# Antibody variants against a DUF2007 domain-containing protein

The target is a DUF2007 domain-containing protein from Flavobacteriaceae: MLKTNYKKIYSGNQFNVKAILEKLLQINIEGVVKDESESGRLAGFASAIPGEQDLYVHNDEAEKALEIVNNYIKEL

The starting binder is an antibody Fv: VH: EVQLVQSGAEVKKPGASVKVSCKASGYTSNLYYIHWVRQAPGQGLEWIGYIIVLVGTTTYRRKFQGRVTMTADTSTSTVYMELSSLRSEDTAVYYCAREDVTPFGRMYWGQGTLVTVSS VL: DVQVTQSPSSLSASVGDRVTITCRSSQSIDDEFDYVLISWYLHKPGKAPQLLIYEATTRDSGVPDRFSGSGSGTDFTLTISSLQPEDFATYYCQQQGVDSSTFGQGTKVEIK

Folding the sequences together gives this model.
Amino acid sequence: MLKTNYKKIYSGNQFNVKAILEKLLQINIEGVVKDESESGRLAGFASAIPGEQDLYVHNDEAEKALEIVNNYIKEL
Amino acid sequence: EVQLVQSGAEVKKPGASVKVSCKASGYTSNLYYIHWVRQAPGQGLEWIGYIIVLVGTTTYRRKFQGRVTMTADTSTSTVYMELSSLRSEDTAVYYCAREDVTPFGRMYWGQGTLVTVSS
Amino acid sequence: DVQVTQSPSSLSASVGDRVTITCRSSQSIDDEFDYVLISWYLHKPGKAPQLLIYEATTRDSGVPDRFSGSGSGTDFTLTISSLQPEDFATYYCQQQGVDSSTFGQGTKVEIK
């Protein structure tokens, strides 16, 4: 099976990540969340930032997801 | 046509910092990723990290964590990479490269910025 | 650490030759993210890297048909069907993941 690659679209605290996930679900986008310990171990190249969660979507969803993240961040 | 224009060459002393700019022109959508890649003399390409321009989220290679900072100014379509505590082995040509959200994996490269670290 | 290994490290060839360069990831795609994405670049001293192939097989705009990419899993190939004078350069494969990017060590293609 050919899988769609993921893109990271946001990093932030768990409350912001949860809010963004809920907005993504309203348009049928399922985000994948990795905490700092999981994200820091992917590929072995990037370090984790304590207290942050990383949010990923499939590549073909990333454009819409980034617009939602941007709109969310502007309201903060 | 998208072009990335980087700031000019720099000569620095060990222990200093350098800030390289990368300005997008020709097409200024903010939906993209800027990677930084360097090449030391006689060496291959080495990835440093990226910034998600629209949202400001960064991912740095572990080797550079604590020494590199990437920022974006969306009003001027410019991304900056600052590398601190410079050493002679940081002498390299530094490239910015734009990755569009779609299609995945396409990258557009800047012309490179030579940073020389010498005493 | 994930490594990306190119073969050969260098080669000598003549104009008109068929050239094959391989790229192998040291890590299989058993990560929960299936993100082994290979791009191929041409790089000449004093120039920016030039993208040739992305998504393993897709030629970038303006890249001649003599360049082709193939492969899957952990093994990928760049083929130049008939080498031209402007093709003498160093070639890099790049494996991109969600949080990382790794370049192969490069393959220098020189005039015989």

The site spans a target helix carrying Leu66, Val69 and Ile73, and strands carrying Lys7, Lys8 and Tyr56. The heavy chain covers the helix and reaches the lysines, while the light chain sits around Tyr56.

Numbering is sequential along each chain, not an antibody scheme. All structures and binding effects here are computed rather than measured. Each variant is compared with the reference, the best design so far.

## Light-chain Asp99→Leu

Q: Asp99→Leu: keep or toss, binding-wise?

A: Either; predicted binding is about the same. In CDR-L3, the aspartate forms a salt bridge with target Lys8 and a hydrogen bond with Tyr56, but sits near the like-charged Asp54. Leucine instead touches target Leu42 and Ala43, and heavy-chain Trp47 meets target Phe45. The gains may offset the losses. The starting design remains the reference.

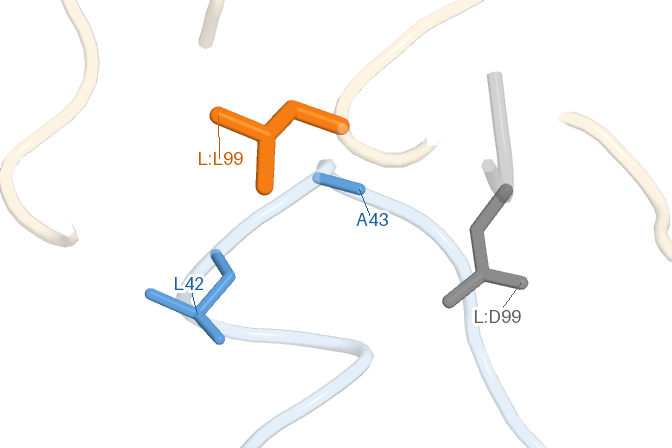
Light-chain Asp99→Leu, old binder overlaid on the new pose, with the old side chain gray, the new one orange, and target Leu42 and Ala43 blue. These views use one predicted model apiece and draw its polar contacts as dashes; the text goes by what most predictions agree on, which may be fewer bonds.

## Heavy-chain Thr59→Trp

Q: What is Thr59→Trp likely to do to binding?

A: Likely diminish it. This CDR-H2 threonine hydrogen-bonds to target Lys8. Tryptophan replaces that bond with packing against Lys8, Phe45, Ala46 and Ser47, but the pose shifts and heavy-chain Leu54 leaves target Leu66. The ring may be too bulky here.

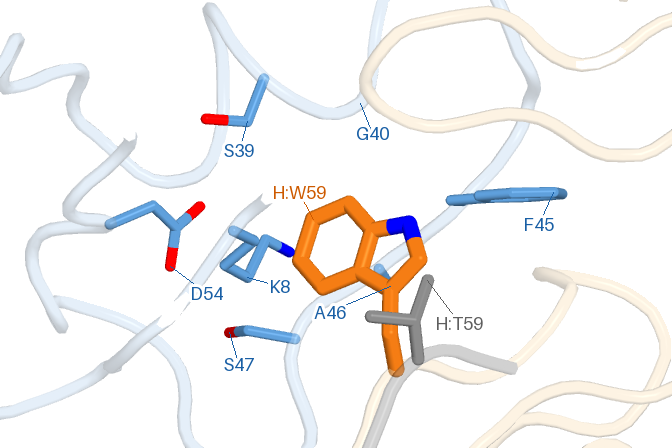
Heavy-chain Thr59→Trp with target Lys8, Phe45, Ala46 and Ser47.

## Light-chain Asp99→His

Q: Does Asp99→His undermine what the reference already does well?

A: No, it is predicted to keep pace. Histidine retains the hydrogen bond to target Tyr56 and rests against Leu42 and Phe45, perhaps compensating for the lost Lys8 salt bridge. The reference stands.

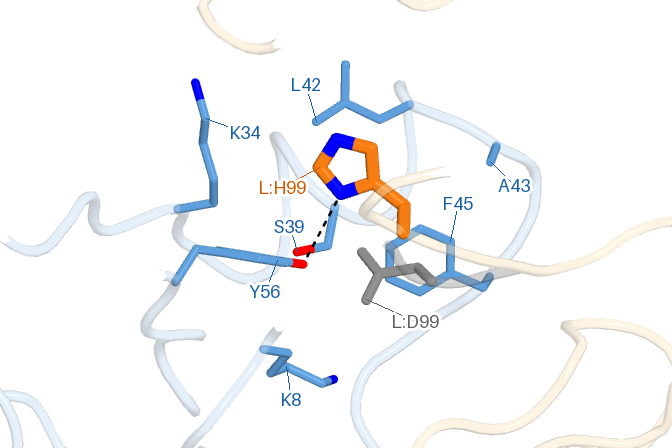
Light-chain Asp99→His with target Lys8, Leu42, Phe45 and Tyr56.

## Light-chain Asp99→Ile

Q: Does Asp99→Ile make the antibody bind better?

A: No, modelled binding stays about the same. Isoleucine gives up the polar bonds but still touches target Tyr56 and adds Leu42 and Ala43. Packing and relief from Asp54 repulsion plausibly balance the loss. Aspartate stays.

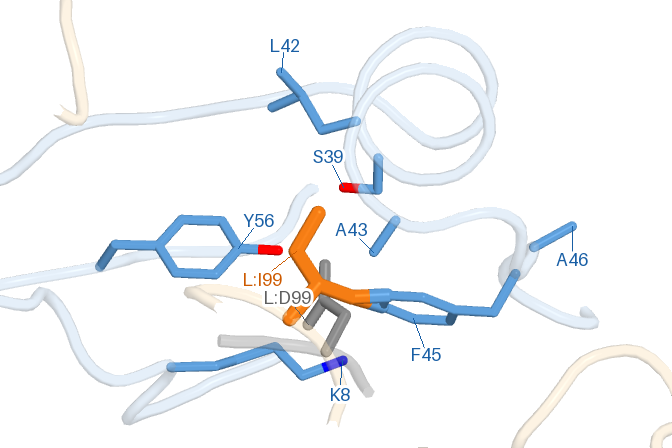
Light-chain Asp99→Ile with target Leu42, Ala43 and Tyr56.

## Heavy-chain Glu99→Tyr

Q: Is complex formation favored or disfavored by Glu99→Tyr?

A: Strongly disfavored, in the prediction. This CDR-H3 glutamate forms a salt bridge with target Lys7. With tyrosine, the antibody cannot be placed reliably, so its new contacts are unknown. Replacing the lysine's charge partner with a large neutral ring is a likely cause.

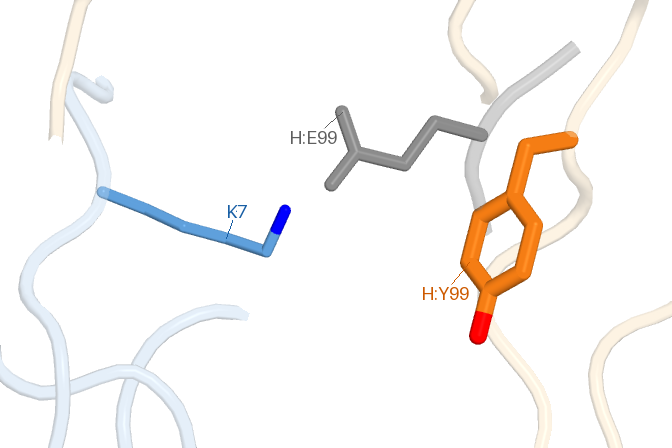
Heavy-chain Glu99→Tyr overlaid on the earlier pose, with target Lys7.

## Light-chain Val36→Asn

Q: Would Val36→Asn be worth keeping for binding purposes?

A: Yes, predicted binding improves. The CDR-L1 valine has no consistent target contact, and asparagine only grazes target Leu2, which hardly explains the gain. A polar side chain may suit the loop better. This variant becomes the reference.

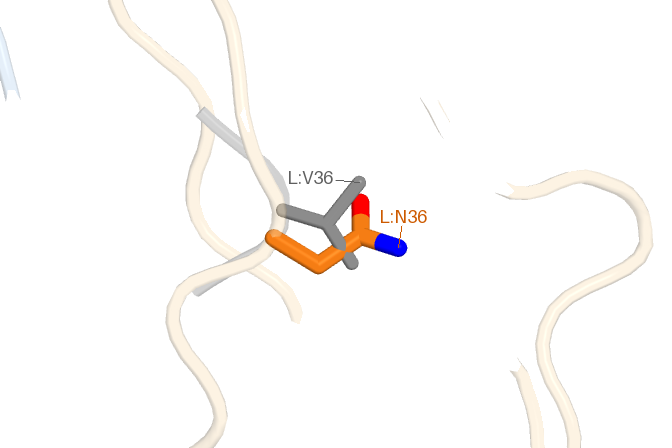
Light-chain Val36→Asn, with no target residue close enough to draw.

## Heavy-chain Leu31→Lys

Q: Leu31→Lys: keep or toss?

A: Toss; computed binding worsens sharply. The CDR-H1 leucine lies against Glu63 and Leu66 on the target helix. Lysine might seem a good partner for that glutamate, yet no dependable pose emerges. Nonpolar packing may matter more here than complementary charge.

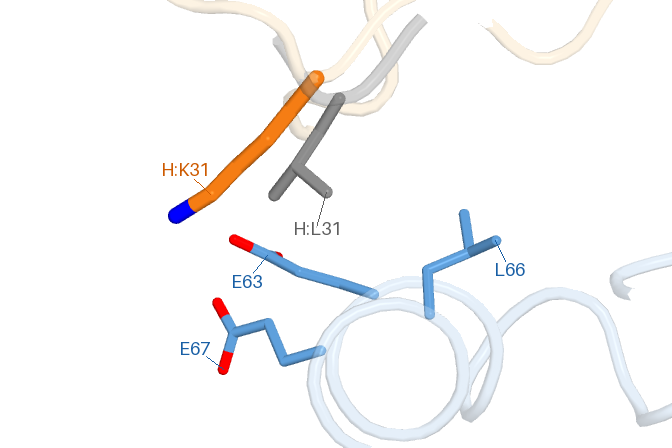
Heavy-chain Leu31→Lys overlaid on the earlier pose, with target Glu63, Leu66 and Glu67.

## Light-chain Asp99→Glu

Q: What is Asp99→Glu likely to do to binding?

A: Likely weaken it. Glutamate preserves the bonds to target Lys8 and Tyr56, but its charge comes close to Asp54, and heavy-chain Gln65 loses target Ser47. Aspartate also approaches Asp54 in some references, so repulsion is at best a partial explanation.

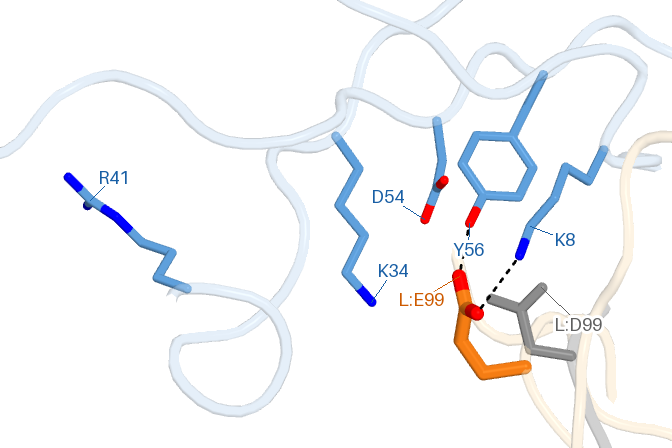
Light-chain Asp99→Glu with target Lys8, Asp54 and Tyr56.

## Heavy-chain Val55→Met

Q: Does Val55→Met undermine the reference's hold on the target?

A: Yes, severely, according to the prediction. This CDR-H2 valine nestles against target Leu66, Val69 and Ile73. Methionine loses Leu66, the pose moves, and heavy-chain Thr57 and Gln65 lose their respective links to the target's Ser11 backbone and Ser47. Though hydrophobic, methionine is probably too long for this patch.

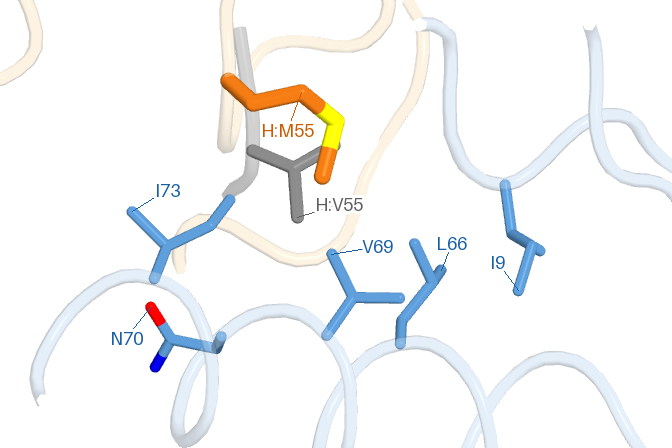
Heavy-chain Val55→Met with target Leu66, Val69 and Ile73.

## Heavy-chain Val55→Arg

Q: Does Val55→Arg make the antibody bind better?

A: No, it is expected to bind far worse. Valine's fit against the helix gives way to an uncertain pose. Arginine is both long and charged, so this result also suggests that the patch prefers something compact and nonpolar.

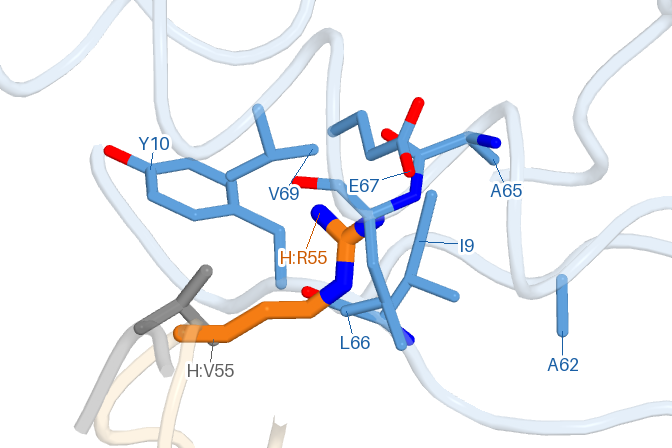
Heavy-chain Val55→Arg overlaid on the earlier pose, with target Ile9, Leu66 and Val69.

## Light-chain Asp99→Met

Q: Is complex formation favored or disfavored by Asp99→Met?

A: Disfavored, as modelled. Methionine touches target Phe45 and Tyr56 but forfeits aspartate's polar bonds. Light-chain Glu32 gains a salt bridge to target Lys34, while heavy-chain Thr57 loses its hydrogen bond to the target's Ser11 backbone. Since leucine and isoleucine are tolerated in the starting design, that distant loss or the changed reference may matter more than the missing charge.

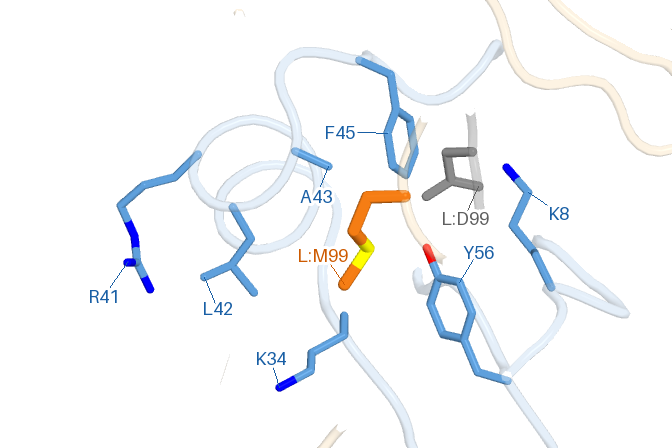
Light-chain Asp99→Met with target Lys8, Phe45 and Tyr56.

## Heavy-chain Ile34→Met

Q: Would Ile34→Met be worth keeping for binding purposes?

A: Yes, computed binding improves. Neither side chain at this CDR-H1 position makes lasting contact with the target, so contacts do not explain the result. The position usually faces the antibody's core, where methionine might support the loop better. The mutation joins light-chain Asn36 in the new reference.

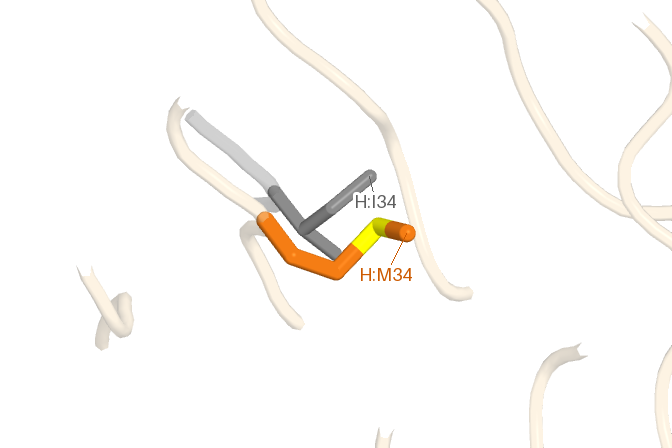
Heavy-chain Ile34→Met, with no target residue near enough to show.

## Light-chain Asp31→Tyr

Q: Asp31→Tyr: keep or toss?

A: Toss; predicted binding worsens. Neither residue at this CDR-L1 position engages the target consistently. Neighboring light-chain Asp30 gains contact with target Leu42, which leaves the decline unexplained.

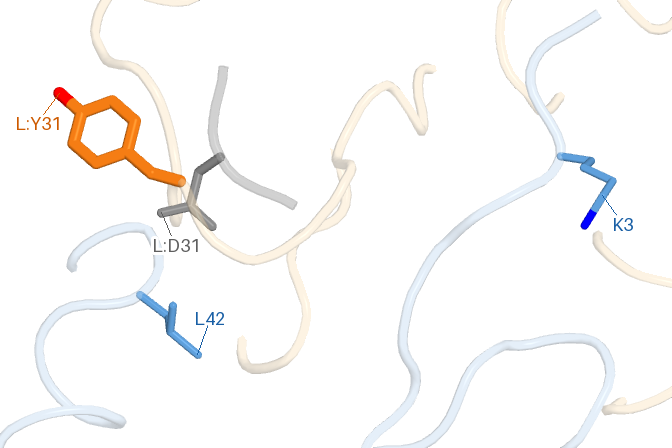
Light-chain Asp31→Tyr with target Lys3 and Leu42.

## Light-chain Asp99→Gln

Q: What is Asp99→Gln likely to do to binding?

A: Likely diminish it greatly. Glutamine keeps only the hydrogen bond to target Tyr56, the antibody shifts, and heavy-chain Thr57 comes away from target Ser11. It may suffer from having neither the Lys8 salt bridge nor nonpolar packing to replace it.

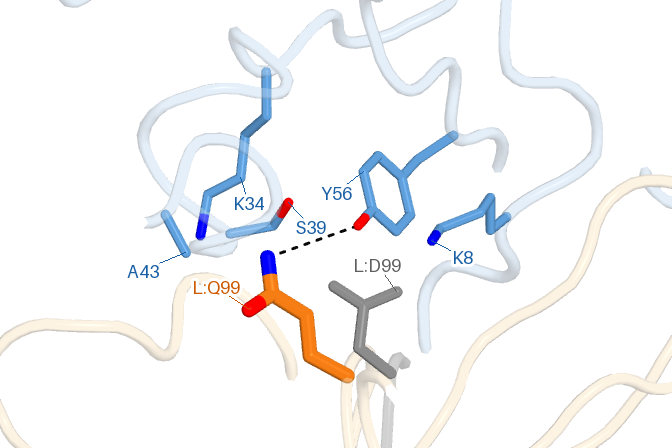
Light-chain Asp99→Gln with target Lys8, Lys34 and Tyr56.

## Light-chain Phe33→Ala

Q: Does Phe33→Ala undermine what the reference already does well?

A: Yes, modelled binding falls steeply. The CDR-L1 ring lies against target Tyr6, Val32, Lys34 and Tyr56, and alanine holds none of them. The pose changes and light-chain Val98 loses target Tyr6, suggesting that the ring anchors this side of the interface.

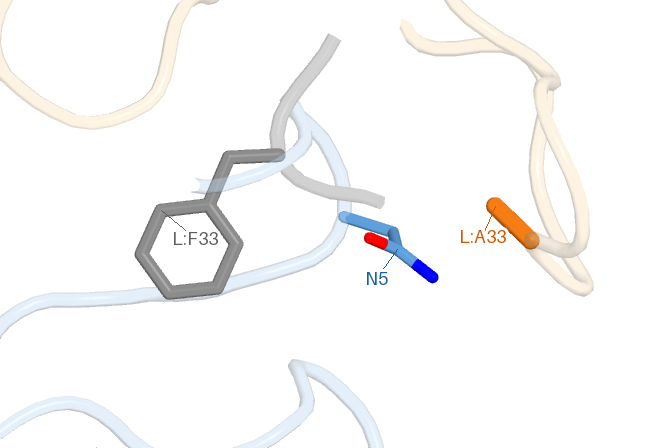
Light-chain Phe33→Ala, old binder overlaid on the new pose, with target Asn5.

## The final design

The best design carries light-chain Val36→Asn and heavy-chain Ile34→Met: VH: EVQLVQSGAEVKKPGASVKVSCKASGYTSNLYYMHWVRQAPGQGLEWIGYIIVLVGTTTYRRKFQGRVTMTADTSTSTVYMELSSLRSEDTAVYYCAREDVTPFGRMYWGQGTLVTVSS VL: DVQVTQSPSSLSASVGDRVTITCRSSQSIDDEFDYNLISWYLHKPGKAPQLLIYEATTRDSGVPDRFSGSGSGTDFTLTISSLQPEDFATYYCQQQGVDSSTFGQGTKVEIK

It is predicted to bind far better than the start, with moderate confidence in the modelled interface.

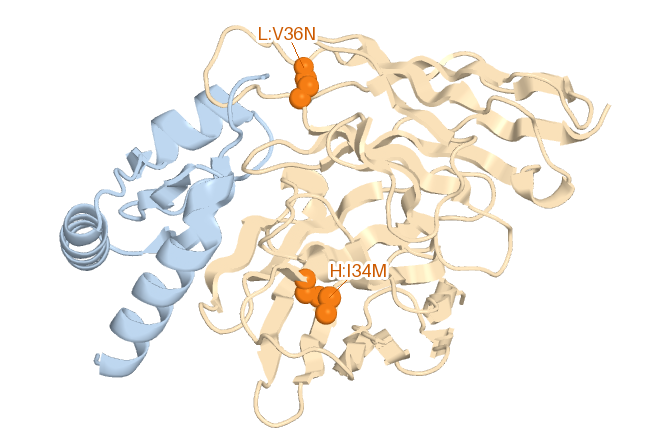
The final complex, with the target pale blue, the binder pale orange, and side chains that differ from the start as orange spheres.

## What this target wants

On the target helix, the predictions favor nonpolar side chains: leucine at heavy-chain 31 and compact valine at heavy-chain 55. On the strands, they favor an aromatic ring at light-chain 33, an acid at heavy-chain 99 for target Lys7, and a small hydrogen-bonding residue at heavy-chain 59 for target Lys8.

At light-chain 99, nothing tried beats aspartate, although leucine, histidine and isoleucine match it in the starting design. Light-chain Asn36 and heavy-chain Met34 are favored despite little or no target contact.

The predictions argue against long or positively charged replacements facing the helix, large rings at heavy-chain 59 and 99 or light-chain 31, and shrinking light-chain Phe33. They also disfavor glutamate, methionine and especially glutamine at light-chain 99.